Biochemist: The target is a putative pre-16S rRNA nuclease from Blattabacterium: MAKILGIDYGKIITGLSITDVKQIFAFGLNAIPTKNLMNFLEYFLVYEKIEKIVVGLPKKLNNQKEILIESEIQKFINKFQMKYPKIIIERLDERFTSKMAFDTMIKLGLKKKKRRKKVILNQISATIILQSYLTKKEKKINNS

The starting design is a 64-residue minibinder: DELERFIRRGFRSLVEWFKAFPDNPRIPRALLRMAQRPLRYARDPRLRRKLRELIRRIERKLRQ

Co-folded model of the target and the binder:
Amino acid sequence: MAKILGIDYGKIITGLSITDVKQIFAFGLNAIPTKNLMNFLEYFLVYEKIEKIVVGLPKKLNNQKEILIESEIQKFINKFQMKYPKIIIERLDERFTSKMAFDTMIKLGLKKKKRRKKVILNQISATIILQSYLTKKEKKINNS
Amino acid sequence: DELERFIRRGFRSLVEWFKAFPDNPRIPRALLRMAQRPLRYARDPRLRRKLRELIRRIERKLRQ
Repeated sequence: MAKILGIDYGKIITGLSITDVKQIFAFGLNAIPTKNLMNFLEYFLVYEKIEKIVVGLPKKLNNQKEILIESEIQKFINKFQMKYPKIIIERLDERFTSKMAFDTMIKLGLKKKKRRKKVILNQISATIILQSYLTKKEKKINNS
Repeated sequence: DELERFIRRGFRSLVEWFKAFPDNPRIPRALLRMAQRPLRYARDPRLRRKLRELIRRIERKLRQ
């Protein structure tokens, strides 16, 4: 097996998480400017074997910001898949994860000047995405 | 061995994240869930004790 990368794609900052090679745990990897995401992945993939990337699917009805972000996510995915066709990309529906509750509570309490805490929150958010994916995958294996 | 090193890195992150957000109960709840899987797989008795201690500190905070 190889590692799985988790992505919480944000307009300005993207949170990243990663698993161990046995895909048992997910922990924070980094939080980077979204404009640097492709360059970071190109550098990262030289030294790390990733078989799969899990990208959050922020599906909110009637929200124009979420529609625009999803369009940017699709553009990123298309560009990435053209360069790395062997890496599987999966989407995790965030509506049914603890991330949705987490994001709501954090947005209510986040202050602009707390940049360091904002970086940490993005790492936590990406870790929640990847842990939710691993839990879903574990249930599927146990049921077979 | 690689798994144990990964768990140690995760433990350090969990401690950092808990210290960064001591007063927000939603953050400690997320961290508590993140700590339980590593505890099941850690083999080093010192690491297991540190994970249990972290879990107890988070649980105590959540009771306040």

How does it sit?

Structural biologist: Two binder helices form the interface. Near one end, the binder's F6, I7, P38 and Y41 gather around the target's F25, while binder R37 forms a salt bridge with target E138. Further along, the binder's W17, F21 and I27 meet a hydrophobic helical face carrying the target's I120, L121 and I124. Nothing here is measured; the structures and all effects on binding are computed.

Biochemist: What is the predicted consequence of F6R/I7V/F21Y for target engagement?

Structural biologist: Probably much weaker engagement in the model, and the mutant cannot be placed reliably. F6 lay against the target's I18, F25 and F27, I7 against its F25, and F21 against its I120 and L121. A charge at position 6 or a hydroxyl at 21 may suit those greasy patches poorly, but the effects can't be separated.

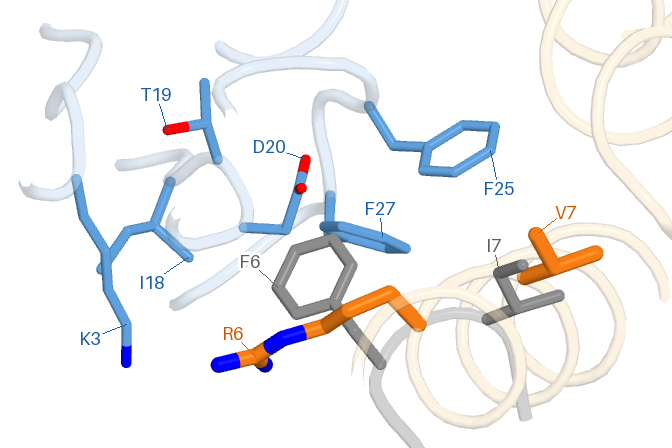
F6R and I7V near the target's I18, F25 and F27, with old side chains gray, new ones orange and target residues blue. These views use one predicted model apiece and draw its polar contacts as dashes; some don't hold up in repeat predictions, and the text doesn't count them.

Biochemist: Would you class F21Q/R26V/R37M as enhancing, neutral or detrimental?

Structural biologist: Strongly detrimental to predicted affinity. Polar Q21 gives up the phenylalanine's contacts. M37 still touches the target's F25, but loses arginine's salt bridge to E138 and hydrogen bond to the I24 backbone. V26 adds contact with the target's F102, apparently too little to compensate.

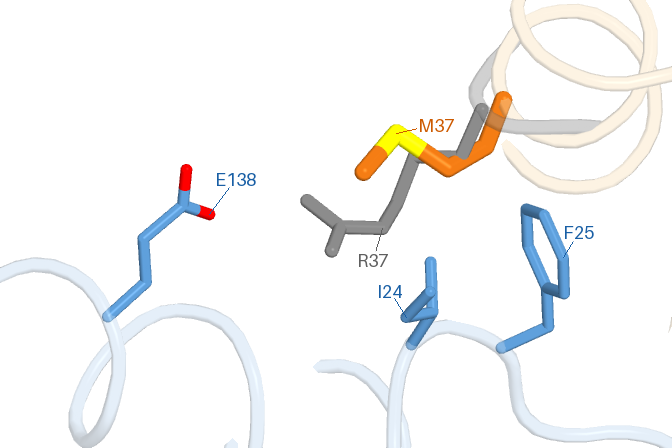
R37M with the target's I24, F25 and E138.

Biochemist: Could F6W/R37M/R40K boost predicted binding?

Structural biologist: No, it is predicted to reduce binding. The larger W6 reaches the target's K3 but leaves its F25, and M37 again lacks arginine's polar links. Position 40 makes no lasting contact before or after, so I suspect the other two substitutions.

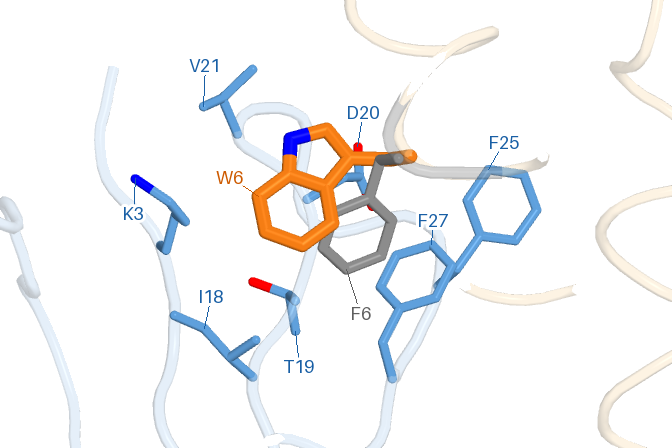
F6W among the target's K3, I18, F25 and F27.

Biochemist: What does F6L/I7A/L31F do to the interaction?

Structural biologist: It is predicted to tighten it. The smaller L6 and A7 both keep contact with the target's F25, and L6 also retains its D20 and F27. On the binder's second helix, F31 reaches the target's I124, which leucine did not. Less bulk at one end and more in the middle may seat the helices better. This becomes the current lead.

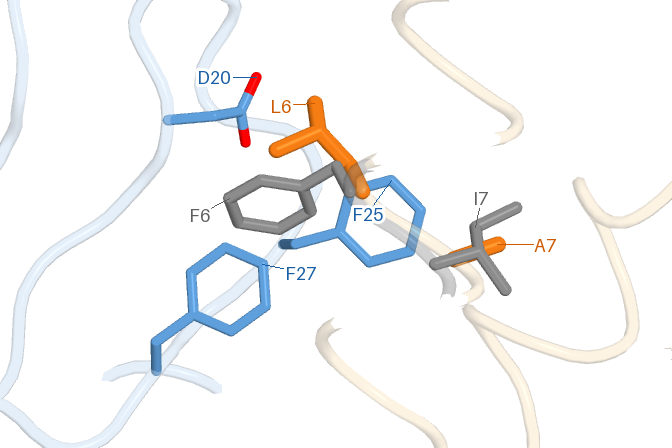
F6L and I7A beside the target's D20, F25 and F27, with the old binder laid onto the new pose.

Biochemist: How does G10Y/M34F/R37Y affect the favourability of binding?

Structural biologist: It goes down in the prediction. Y10 hydrogen-bonds to the target's Q131 and Y37 to its T135, while F34 keeps contact with its I128. But the bridge from position 37 to E138 disappears, and binder W17 loses the target's G28 and I120. The new bonds seem not to repay those losses.

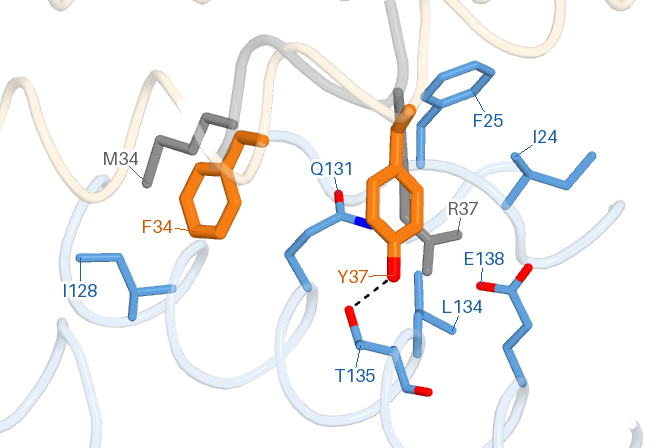
R37Y and M34F near the target's F25, Q131, T135 and E138.

Biochemist: Is A7N/P38V/R40E expected to keep, gain or lose binding?

Structural biologist: It is expected to lose a great deal, with no dependable bound arrangement. A7 and P38 both rested on the target's F25, and in the current lead R40 pairs with its E138. Reversing that charge could turn attraction into repulsion, although the other substitutions may contribute.

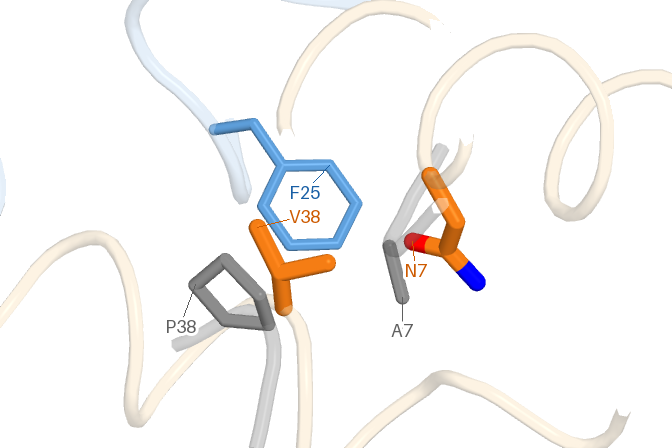
A7N and P38V around the target's F25.

Biochemist: What should G10F/A30F/F31Q do to engagement?

Structural biologist: It is predicted to weaken it greatly. F10 finds the target's F25 and F27, but F30 trades I128 for S98, A101 and F102, and Q31 lets go of I124. Binder W17 loses contacts too. Large rings replacing small residues may push the helices out of position.

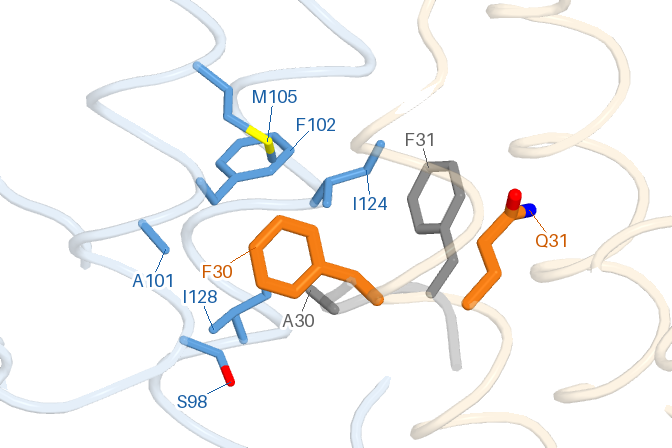
A30F and F31Q near the target's A101, F102, I124 and I128.

Biochemist: Is A20D/R26D/I27F enhancing, neutral or detrimental?

Structural biologist: Enhancing, by prediction. Where alanine only grazed the target, binder D20 forms a salt bridge with R116 and lies against K117, a sensible place for an acid. Binder F27 covers the target's M100 and L121, and D26 contacts M100 where arginine met M105. Binder F21 also gains the target's K117 and I120. The credit can't be divided, and all three substitutions carry forward as the current lead.

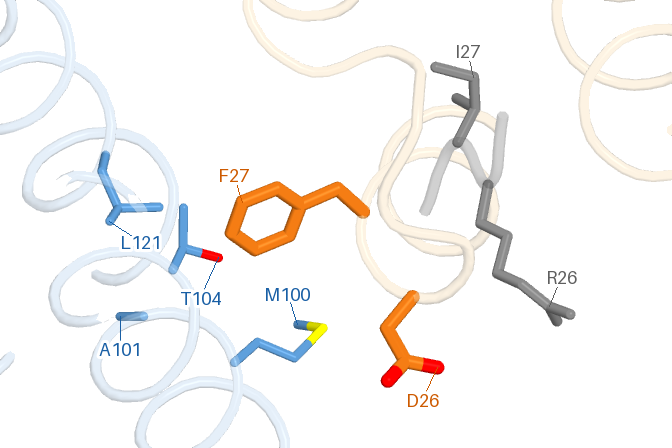
I27F and R26D by the target's M100, T104 and L121, with the old binder laid onto the new pose.

Biochemist: Could A7F/F21H/F27D strengthen predicted binding?

Structural biologist: No, it is expected to weaken binding severely, and no trustworthy pose emerges. Histidine and aspartate put polar groups where the binder's phenylalanines covered the target's L121 and its neighbours. F7 might also crowd the target's F25.

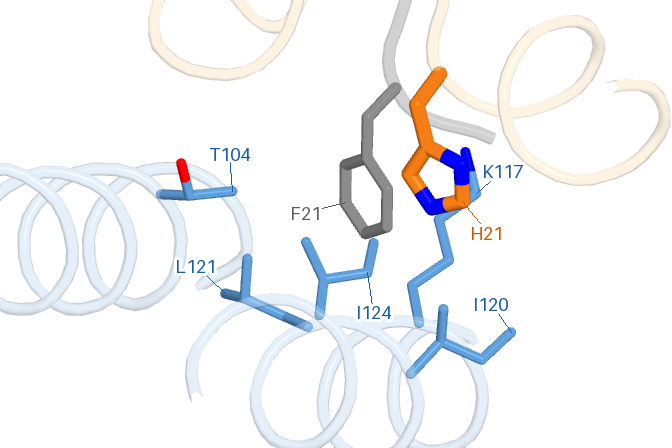
F21H near the target's I120, L121 and I124, with the variant laid onto the earlier design's pose.

Biochemist: What happens to the interaction with D20L/F27W/F31L?

Structural biologist: It loosens greatly in the model. L20 cannot form the salt bridge to the target's R116, and L31 falls away from I124. W27 picks up I124 and I128 but abandons M100. Even a new bridge from binder R33 to target E94 does not rescue it.

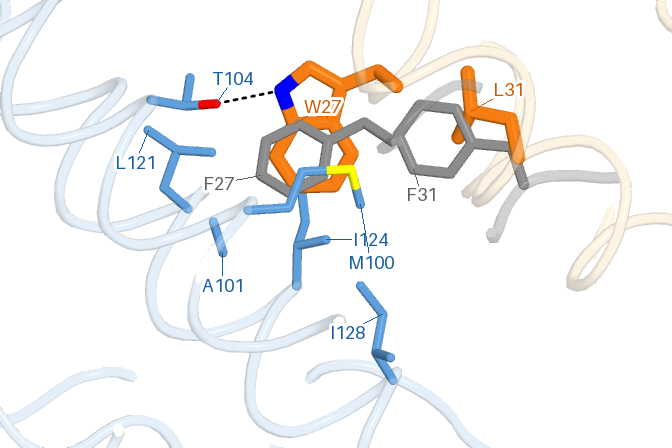
F27W and F31L near the target's M100, L121, I124 and I128.

Biochemist: How does L3I/D20E/P38R change the favourability of binding?

Structural biologist: It is predicted to be essentially unaffected. E20 preserves the bridge to the target's R116, suggesting that charge matters more than length there. R38 touches the target's F25, as proline did, and I3 settles against its I24. The current lead stays.

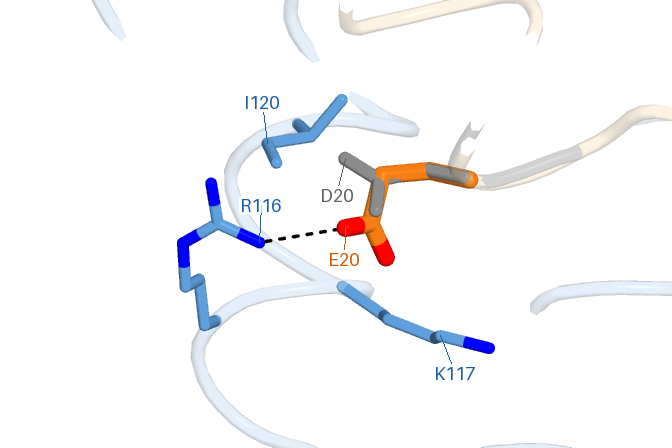
D20E with the target's R116, K117 and I120.

Biochemist: Is L3V/F21W/D26L expected to keep, gain or lose binding?

Structural biologist: It is predicted to lose binding. W21 retains the target's K117, I120 and L121 but misses T104 and I124, so the bigger ring may fit less well. L26 moves from the target's M100 to T104, V3 touches its F25, and binder R37 loses L134.

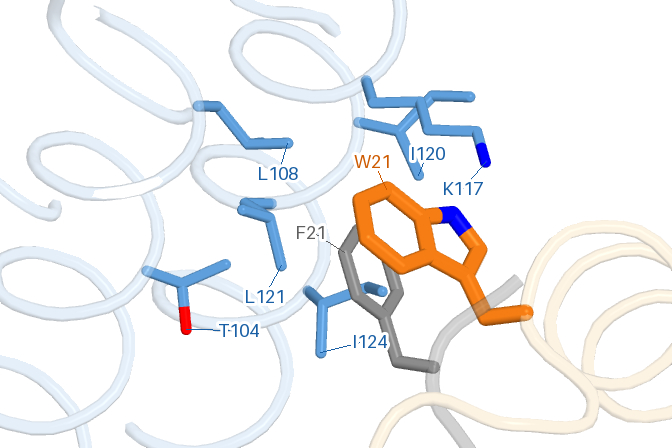
F21W among the target's T104, I120, L121 and I124.

Biochemist: What do you predict for engagement with D20P/F21Y/F31S?

Structural biologist: The prediction is far weaker engagement. P20 loses the bridge to the target's R116 and may disturb the end of the binder's first helix. Y21 keeps only L121 from the phenylalanine's broad patch, and little S31 no longer reaches I124.

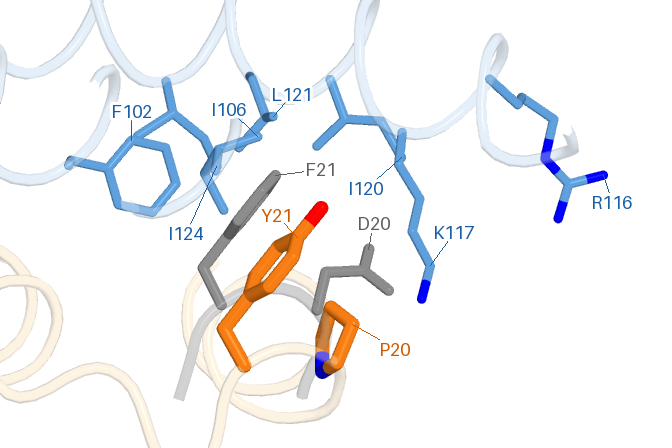
F21Y and D20P near the target's R116, K117 and L121.

Biochemist: How would you classify A7V/G10E/F21I?

Structural biologist: Detrimental to expected affinity. V7 still meets the target's F25, and E10 lies against its F27, an awkward neighbour for a charge. I21 holds no stable contact despite being hydrophobic, suggesting that this position also needs phenylalanine's shape.

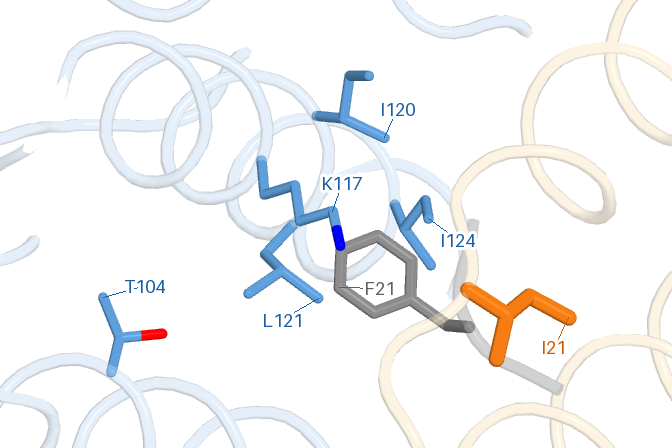
F21I near the target's T104, I120, L121 and I124.

Biochemist: Could R9L/D26V/F27L improve predicted binding?

Structural biologist: No, computed binding stays about level, so the current lead stands. L9 takes over arginine's contact with the target's F27. V26 and L27 both lose M100, and L27 only brushes L121, I124 and I128. Binder D20 gains a backbone hydrogen bond to the target's K117, but the contacts don't fully explain the tolerance.

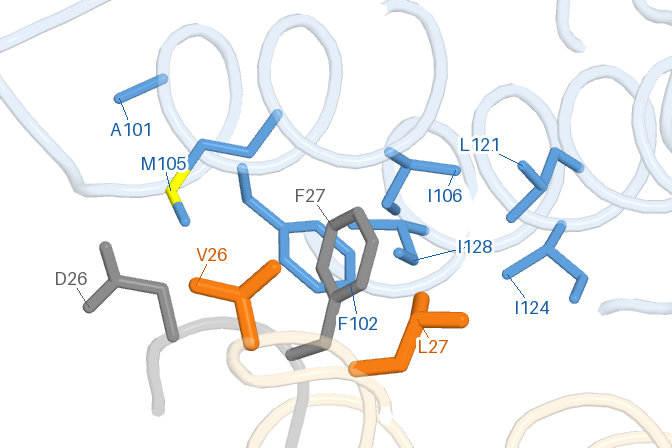
F27L and D26V near the target's L121, I124 and I128.

Biochemist: What does L3H/R37N/R40I do to the interaction?

Structural biologist: It is predicted to loosen it drastically, leaving the pose uncertain. L3 made only glancing contact, so the arginines are likelier causes. Both bridged to the target's E138, and R37 also hydrogen-bonded to its backbone at I24 and L134. Neither replacement offers that charge or reach.

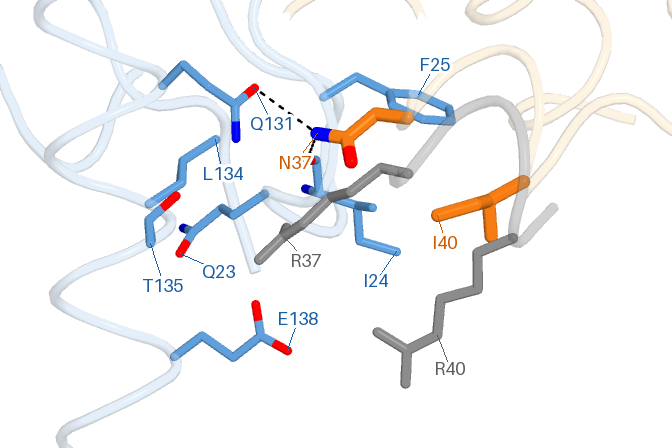
R37N and R40I near the target's I24, L134 and E138.

Biochemist: Which design comes out best overall?

Structural biologist: The one carrying F6L/I7A/A20D/R26D/I27F/L31F. Its predicted binding is far better than the start's, and its interface is modelled with confidence. Its sequence is: DELERLARRGFRSLVEWFKDFPDNPDFPRAFLRMAQRPLRYARDPRLRRKLRELIRRIERKLRQ

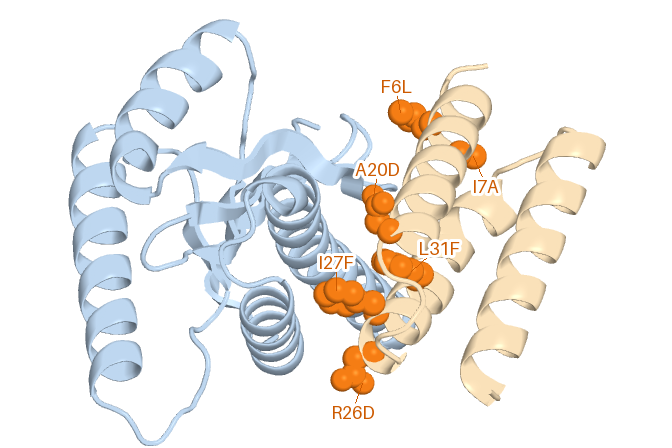
The final complex, with the target pale blue, the binder pale orange and side chains that differ from the start as orange spheres.

Biochemist: What does this target want from a binder?

Structural biologist: The predictions favor hydrophobic cover on two patches, flanked by matched charges, though substitutions always came in groups, so individual preferences are inferences. Around the target's F25 and F27, they favor modest side chains: leucine at binder position 6, alanine at 7 and glycine at 10, with Y41 alongside. On the helical face from the target's I120 to I128, they favor the binder's W17, A30 and M34, phenylalanine at 21 and 31, and phenylalanine or leucine at 27.

At the edges, they favor an acid at binder position 20 facing the target's R116, and arginines at 37 and 40 facing its E138. Binder positions 3, 9, 26 and 38 tolerate some change. The predictions argue against replacing the binder's F21 or R37, putting polar groups on the hydrophobic patches, or adding bulk at 10 and 30 just to make more contact.